A tryptophan on a loop near the start of the target's chain offers a broad aromatic surface to a binder. The target is a HigA family addiction module antitoxin from an unclassified Brevundimonas, and the binder is a 126-residue nanobody.

Target sequence: MKQHRADPIPWDGDYSRFSRPLAHPGEHLRLDYLPEFKLDAQALSRALGLSDDSLVQMLLNEQLSVSLDLASKLGVVFGTSTEYWLNLQASHDQSVVALKHRP

Starting nanobody: DVQLVESGGGLVQAGGSLRLSCAASGFTIRRYIMYWGRQAPGKGREWVSGISDGSDDTAYASSVKGRFTISRDNAKNTLYLQMNNLKPEDTALYYCVKEDLGGGYSGTPPNASFYWGQGTQVTVSS

Structure prediction before any mutation:
């Protein structure tokens, strides 16, 4: 029986153990969520309540950070929490910083 | 209903090899950082190896670097650990681990929620 656990594996959050940044939320959308939900940029834009697809195109090209408002809207569309998208963005950002300070 | 089922453990002589598998269900392994951890009798859990989300980037504990290789097969939704040149010190219960970004993530990874299986025993004899 496998289940959710809070017990620690001693992962210290040192993303510098990797040689490249963690995936930007845009990469997850582009490679995983859009194909799974059979959406293109225009369809996602409509589902987010946007008038055109320019913001989604920026996100898919990793040229836009996920804001609280956008994370909330993405959560509604994809059935995730708001925190999921914020945490993807934070993990990516922290990994970029960690790699710059790598000894 | 995330599930992780480890297999491939066993008894092997020092210098031997084993390949561990972790069949995942209820989620897509490509989307998450995945890890192998281990716990030897009477000791705490130890991080062994990780594979980054969305890429093939990998990382290893210094004690296993050069001997172990983490990989995944996204089509089979399965994580692997190839273990070569095994040593008695590698004897442990091995777990695959999924990070949960949406449930309990609050900054530092140790207080984030994790999913892990029952593990598979690896015993390396002299």
């Amino acid at each position: 029986m496998k289940q959710h656990r809070a017990d620690p594996i001693p992962w210290d959050g040192d993303y510098s153990r990797f040689s490249r940044p963690l995936a930007h939320p845009g990469e997850h959308l582009r490679l995983d969520y859009l194909p799974e939900f059979k959406l293109d940029a225009q369809a996602l834009s409509r589902a987010l309540g946007l008038s055109d697809d320019s913001l989604v195109q920026m996100l898919l090209n990793e040229q836009l950070s996920v804001s609280l408002d956008l994370a909330s809207k993405l959560g509604v569309v994809f059935g995730t929490s708001t925190e999921y998208w914020l945490n993807l963005q934070a993990s990516h950002d922290q990994s970029v910083v960690a790699l710059k300070h790598r000894p | 209903d995330v599930q992780l089922v480890e297999s491939g453990g066993g008894l092997v002589q020092a210098g031997g090899s084993l390949r561990l598998s972790c069949a995942a269900s209820g989620f897509t392994i490509r989307r998450y950082i995945m890890y192998w951890g281990r716990q030897a009798p009477g000791k705490g859990r130890e991080w062994v190896s990780g594979i980054s989300d969305g890429s093939d980037d990998t990382a290893y504990a210094s004690s296993v670097k050069g001997r172990f290789t983490i990989s995944r097969d996204n089509a089979k939704n399965t994580l692997y650990l190839q273990m070569n040149n095994l040593k008695p010190e590698d004897t442990a219960l091995y777990y695959c681990v999924k990070e949960d970004l949406g449930g309990g993530y609050s900054g530092t990874p140790p207080n984030a929620s994790f999913y892990w299986g029952q593990g598979t025993q690896v015993t390396v004899s002299s």

All structures and binding changes here are computed predictions, not measurements. Numbering runs sequentially along each chain rather than by an antibody scheme. Each variant is compared with the reference, the best design so far.

## Positions 30 and 57

Changing arginine 30 to tyrosine and aspartate 57 to glutamine is expected to weaken binding greatly. In the reference, Arg30 in CDR1 forms a salt bridge with target Asp32, while Asp57 in CDR2 hydrogen-bonds to target Ser19 and Arg20. The variant cannot be placed reliably, so its contacts are unknown.

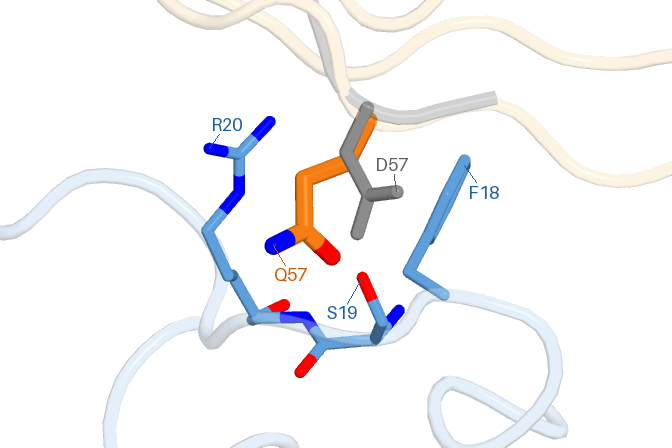
Aspartate 57 (gray) to glutamine (orange), overlaid on the reference pose, with target Phe18, Ser19 and Arg20 (blue). Each close-up shows one of several predicted models, with close polar atoms joined by dashes; the text counts only contacts that most of the models share.

## Position 30

Given arginine 30 to histidine, the model expects sharply diminished binding. Histidine is shorter and mostly neutral, a poor substitute opposite target Asp32, but without a trustworthy pose that explanation is tentative.

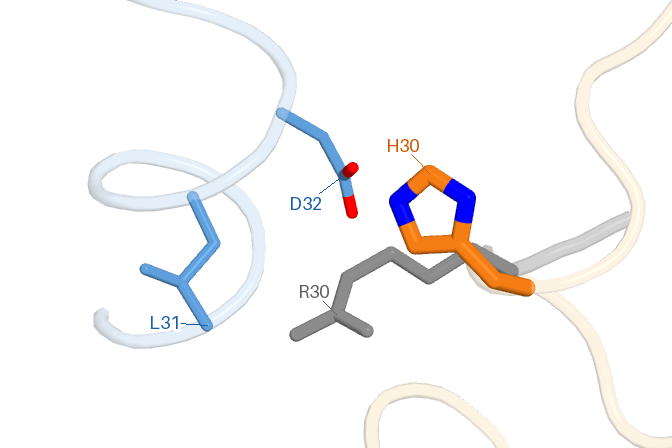
Arginine 30 to histidine, overlaid on the reference pose, with target Leu31 and Asp32.

## Position 53

Applied to the reference, aspartate 53 to serine favors predicted binding. This CDR2 residue gives up hydrogen bonds to target Ala23 and His28 and now only grazes them, while the pose shifts and binder Phe114 reaches target Ile9. The local contacts do not explain the gain. Ser53 is carried forward.

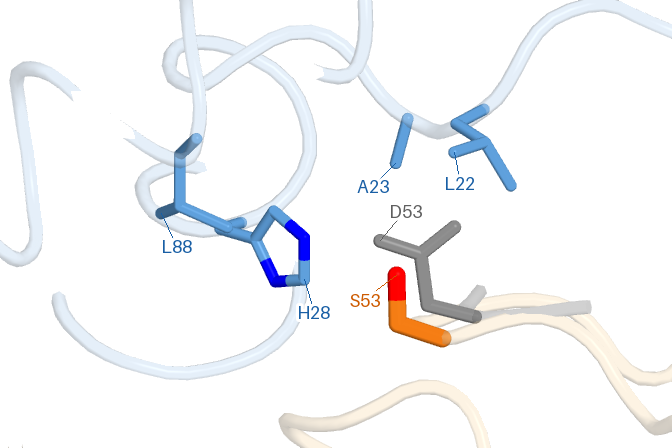
Aspartate 53 to serine, with target Ala23 and His28.

## Positions 100 and 101

The predicted effect of aspartate 100 to glutamate with leucine 101 to valine is detrimental. In CDR3, position 100 has no stable contact either way. Val101 still meets target Asn87 and Leu88 but loses Tyr84, suggesting that valine is too short, though neither replacement is tested alone.

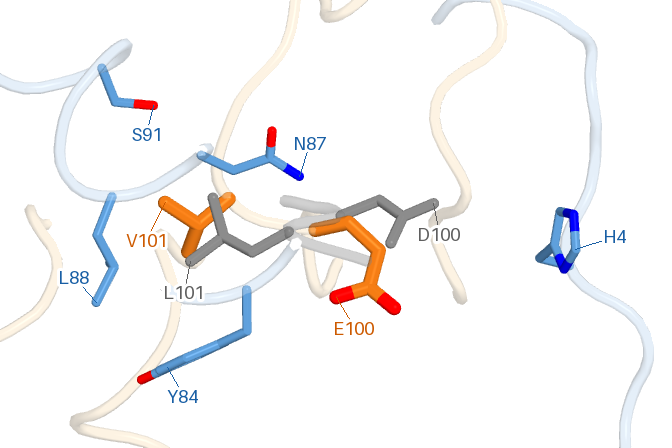
Aspartate 100 to glutamate and leucine 101 to valine, with target Tyr84, Asn87 and Leu88.

## Position 57

With aspartate 57 to arginine, modelled binding deteriorates severely. The pose shifts, the hydrogen bonds to target Ser19 and Arg20 disappear, and the new positive charge sits near that of Arg20. A new salt bridge to target Glu27 apparently cannot compensate.

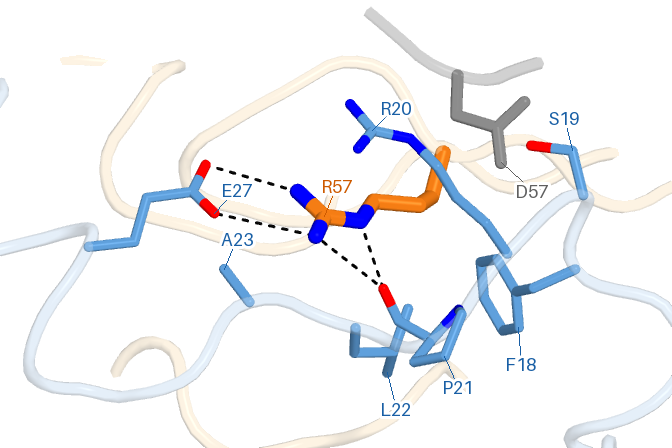
Aspartate 57 to arginine, with target Ser19, Arg20 and Glu27.

## Position 54

Swapping glycine 54 to leucine is predicted to give a stronger binder. Glycine only brushes target His28, whereas leucine extends from CDR2 onto Ala23, Glu27 and His28. Burying this extra surface probably supplies the gain, and Leu54 joins the reference.

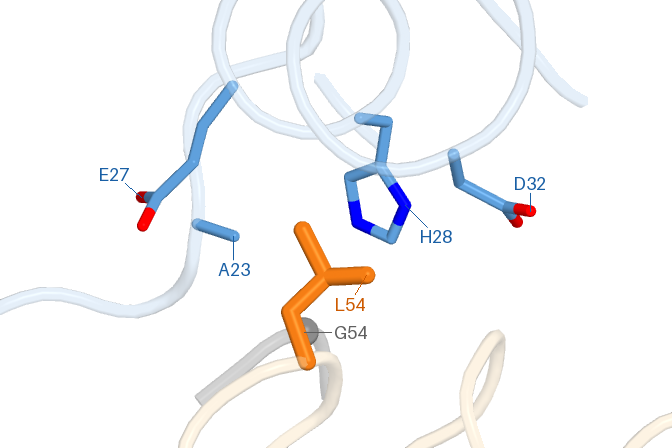
Glycine 54 to leucine, with target Ala23, Glu27 and His28.

## Position 103

Changing glycine 103 to serine is expected to leave binding about as it is. This CDR3 glycine has no lasting contact, and serine merely skims target Glu83. The reference keeps glycine.

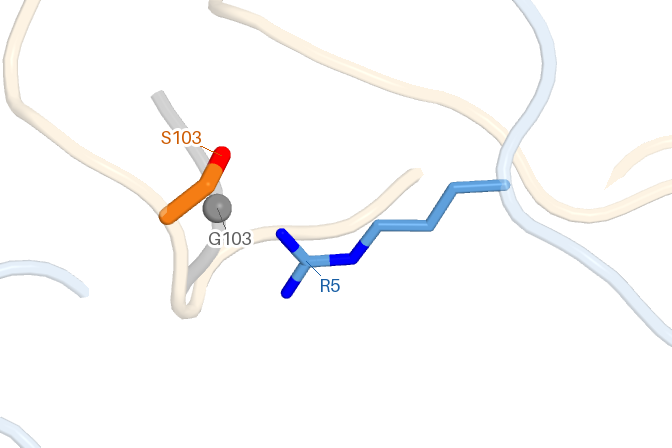
Glycine 103 to serine, with target Arg5.

## Positions 31 and 110

Given arginine 31 to serine and proline 110 to valine, the model expects essentially unaltered binding. In CDR1, salt bridges to target Asp32 and Glu36 give way to a hydrogen bond with Asp32, and CDR3 loses a faint touch on target Trp11. Those bridges seem dispensable, but neither replacement is kept.

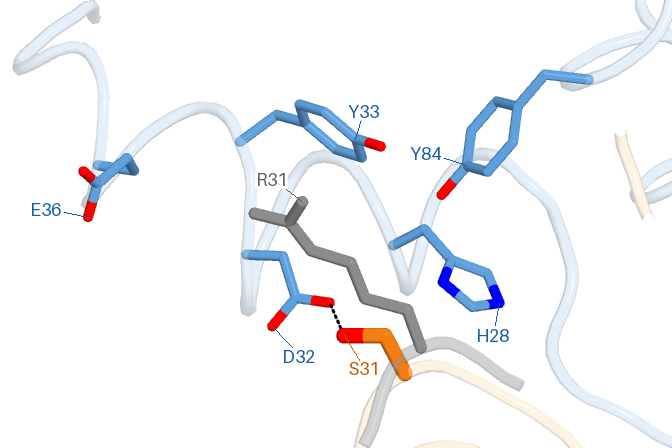
Arginine 31 to serine, with target Asp32, Tyr33 and Glu36.

## Position 33

Applied to the reference, isoleucine 33 to aspartate disfavors predicted binding. Both side chains rest on target Leu22 from CDR1, so the likely cost is pulling a charge out of water to face a nonpolar partner.

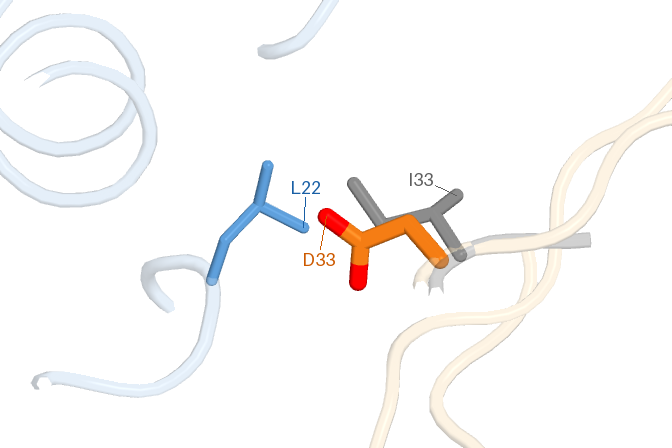
Isoleucine 33 to aspartate, with target Leu22.

## Positions 35 and 57

The computed effect of tyrosine 35 to proline with aspartate 57 to proline is harmful. Position 35 loses target Trp11, and Pro57 stays against target Ser19 and Arg20 without the hydrogen bonds. The pose also shifts, and either proline could be responsible.

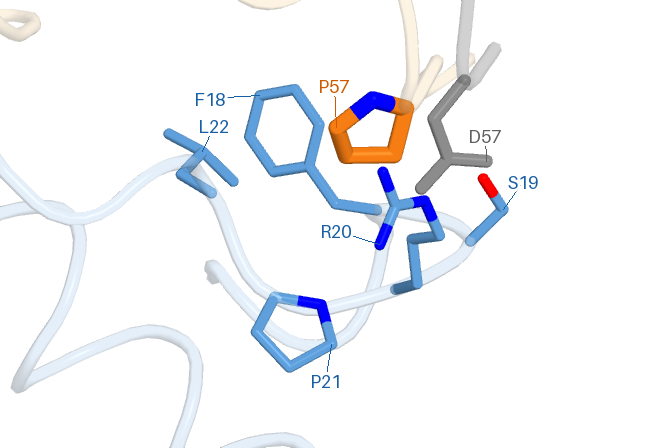
Aspartate 57 to proline, with target Phe18, Ser19 and Arg20.

## Position 99

With glutamate 99 to threonine, predicted binding holds steady. Only a marginal CDR3 contact with target Ser91 is lost directly. The shifted pose loosens binder Leu101 but adds backbone hydrogen bonds elsewhere, perhaps an even trade. Glu99 stays.

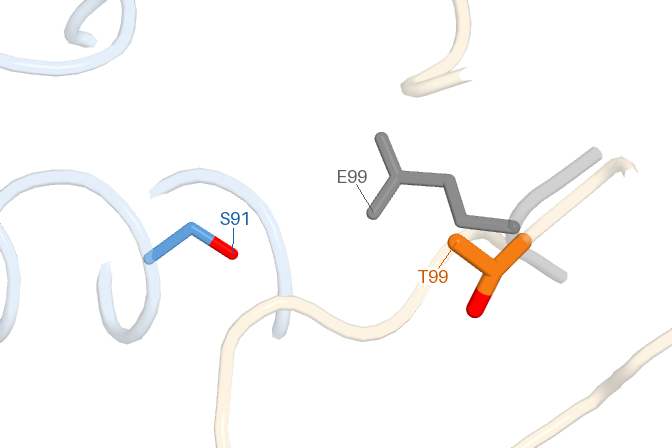
Glutamate 99 to threonine, with target Ser91.

## Positions 30 and 101

Swapping arginine 30 to glutamate and leucine 101 to tyrosine is predicted to give a weaker binder. Arg30 here hydrogen-bonds to the backbone of target Leu31, while glutamate finds no partner, possibly repelled by target Asp32. Tyr101 exchanges target Tyr84 for Ser91. The two effects cannot be separated.

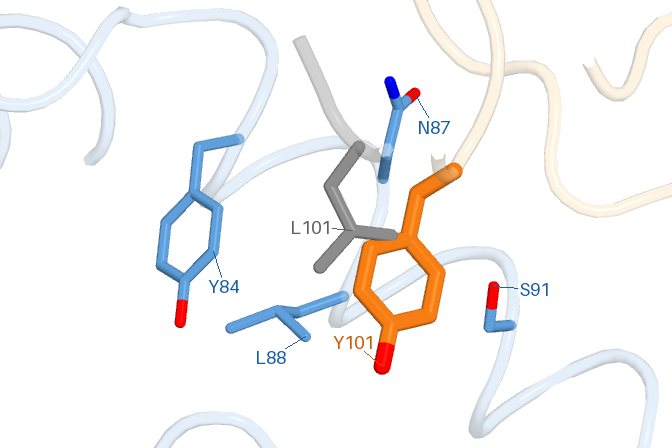
Leucine 101 to tyrosine, with target Tyr84, Asn87, Leu88 and Ser91.

## Position 114

Changing phenylalanine 114 to tyrosine is expected to leave binding much the same. This CDR3 ring keeps target Ile9, adds Pro8 and gains a backbone hydrogen bond with Arg5. The added contacts bring no evident benefit, so Phe114 remains.

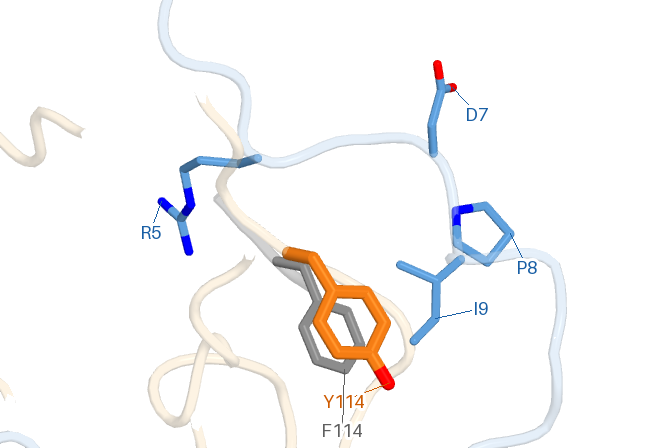
Phenylalanine 114 to tyrosine, with target Arg5, Pro8 and Ile9.

## Position 52

Given serine 52 to glutamate, the model expects diminished binding. Glutamate keeps this CDR2 position's contact with target Phe18, reaches Leu22 and hydrogen-bonds to the Ala23 backbone. Burying a charge among these nonpolar residues may cost more than the contacts return.

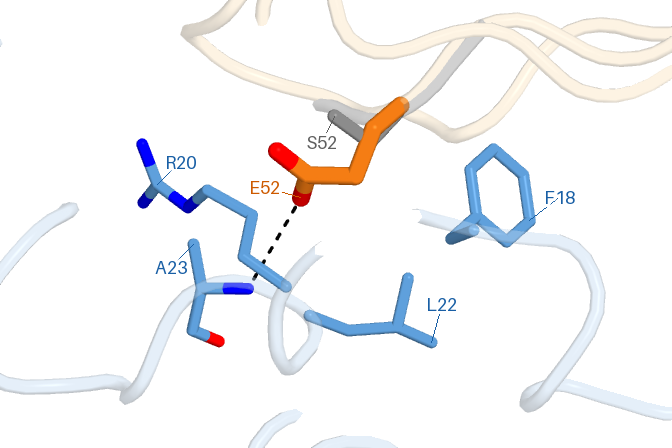
Serine 52 to glutamate, with target Phe18, Leu22 and Ala23.

## Position 53

Applied to the reference, serine 53 to isoleucine strongly disfavors predicted binding. In the current reference, serine hydrogen-bonds to target His28, which isoleucine can only lean against. A bulky, branched side chain without a polar group seems ill suited here.

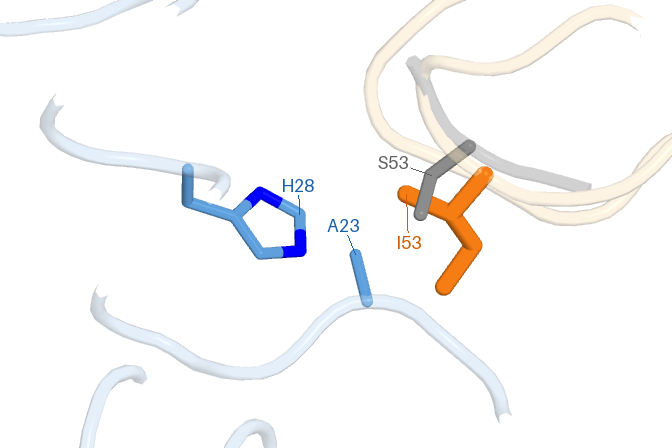
Serine 53 to isoleucine, with target Ala23 and His28.

## Positions 33 and 105

The predicted effect of isoleucine 33 to valine with tyrosine 105 to valine is beneficial. Val33 preserves the nonpolar contact with target Leu22, while position 105 in CDR3 lets go of target Leu86. These contacts do not account for the gain, and neither replacement can take sole credit. Both enter the reference.

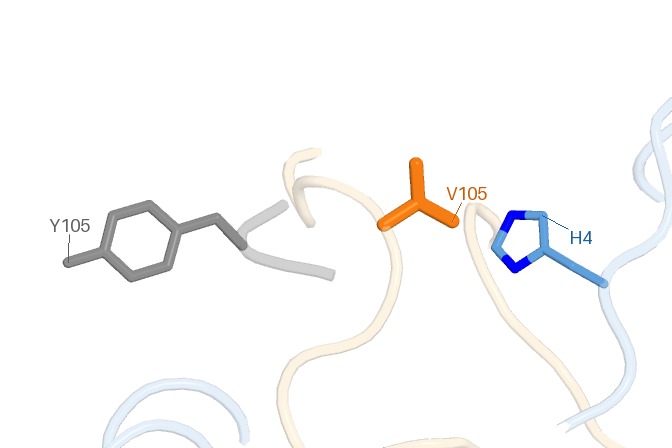
Tyrosine 105 to valine, with the earlier binder overlaid on the new pose and target His4 drawn.

## Position 53

With serine 53 to aspartate, modelled binding stays about level. The original residue keeps the hydrogen bond to target His28 and recovers the one to the Ala23 backbone. Serine's earlier advantage may therefore depend on the surrounding sequence. The reference retains Ser53.

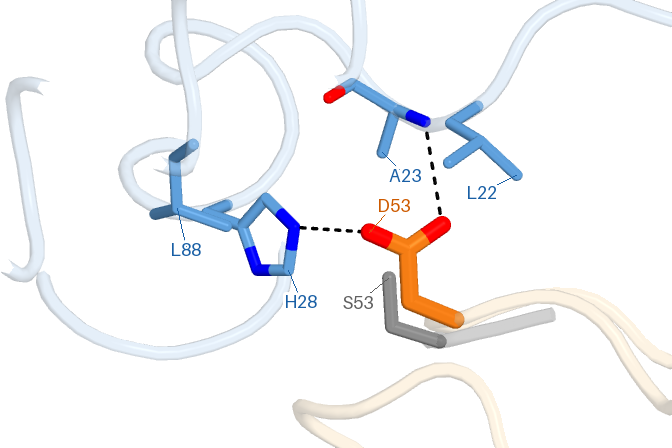
Serine 53 to aspartate, with target Ala23 and His28.

## What this target wants

The best design combines isoleucine 33 to valine, aspartate 53 to serine, glycine 54 to leucine and tyrosine 105 to valine. It is predicted to bind far better than the start, with a confidently modelled interface.

Final nanobody: DVQLVESGGGLVQAGGSLRLSCAASGFTIRRYVMYWGRQAPGKGREWVSGISSLSDDTAYASSVKGRFTISRDNAKNTLYLQMNNLKPEDTALYYCVKEDLGGGVSGTPPNASFYWGQGTQVTVSS

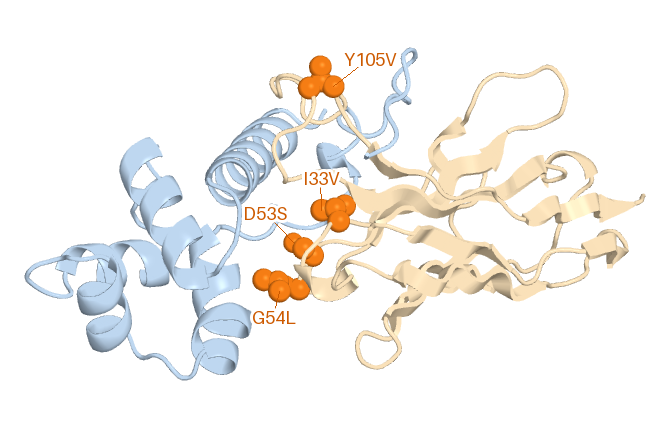
The final complex, with the target pale blue, the binder pale orange and the replaced side chains as orange spheres.

In CDR2, the predictions favor aspartate at 57 to hydrogen-bond with the target loop at Ser19 and Arg20, and leucine at 54 to cover target Ala23, Glu27 and His28. They also favor serine at 52 beside target Phe18, and a small hydrogen-bonding residue, serine or aspartate, at 53 facing target His28.

Elsewhere, the preferred designs have arginine at 30 near target Asp32, a compact nonpolar residue at 33 on target Leu22, and leucine at 101 against target Tyr84, Asn87 and Leu88. Binder Tyr35, Trp47, Tyr95, Val97 and Phe114 surround target Trp11, although most of that cluster is untested.

The predictions argue against acidic residues at binder positions 33 and 52, arginine at 57, isoleucine at 53, histidine at 30, and paired prolines at 35 and 57. Extra contacts alone do not ensure better predicted binding, so judge each side chain by how well its size and charge suit the surface it meets.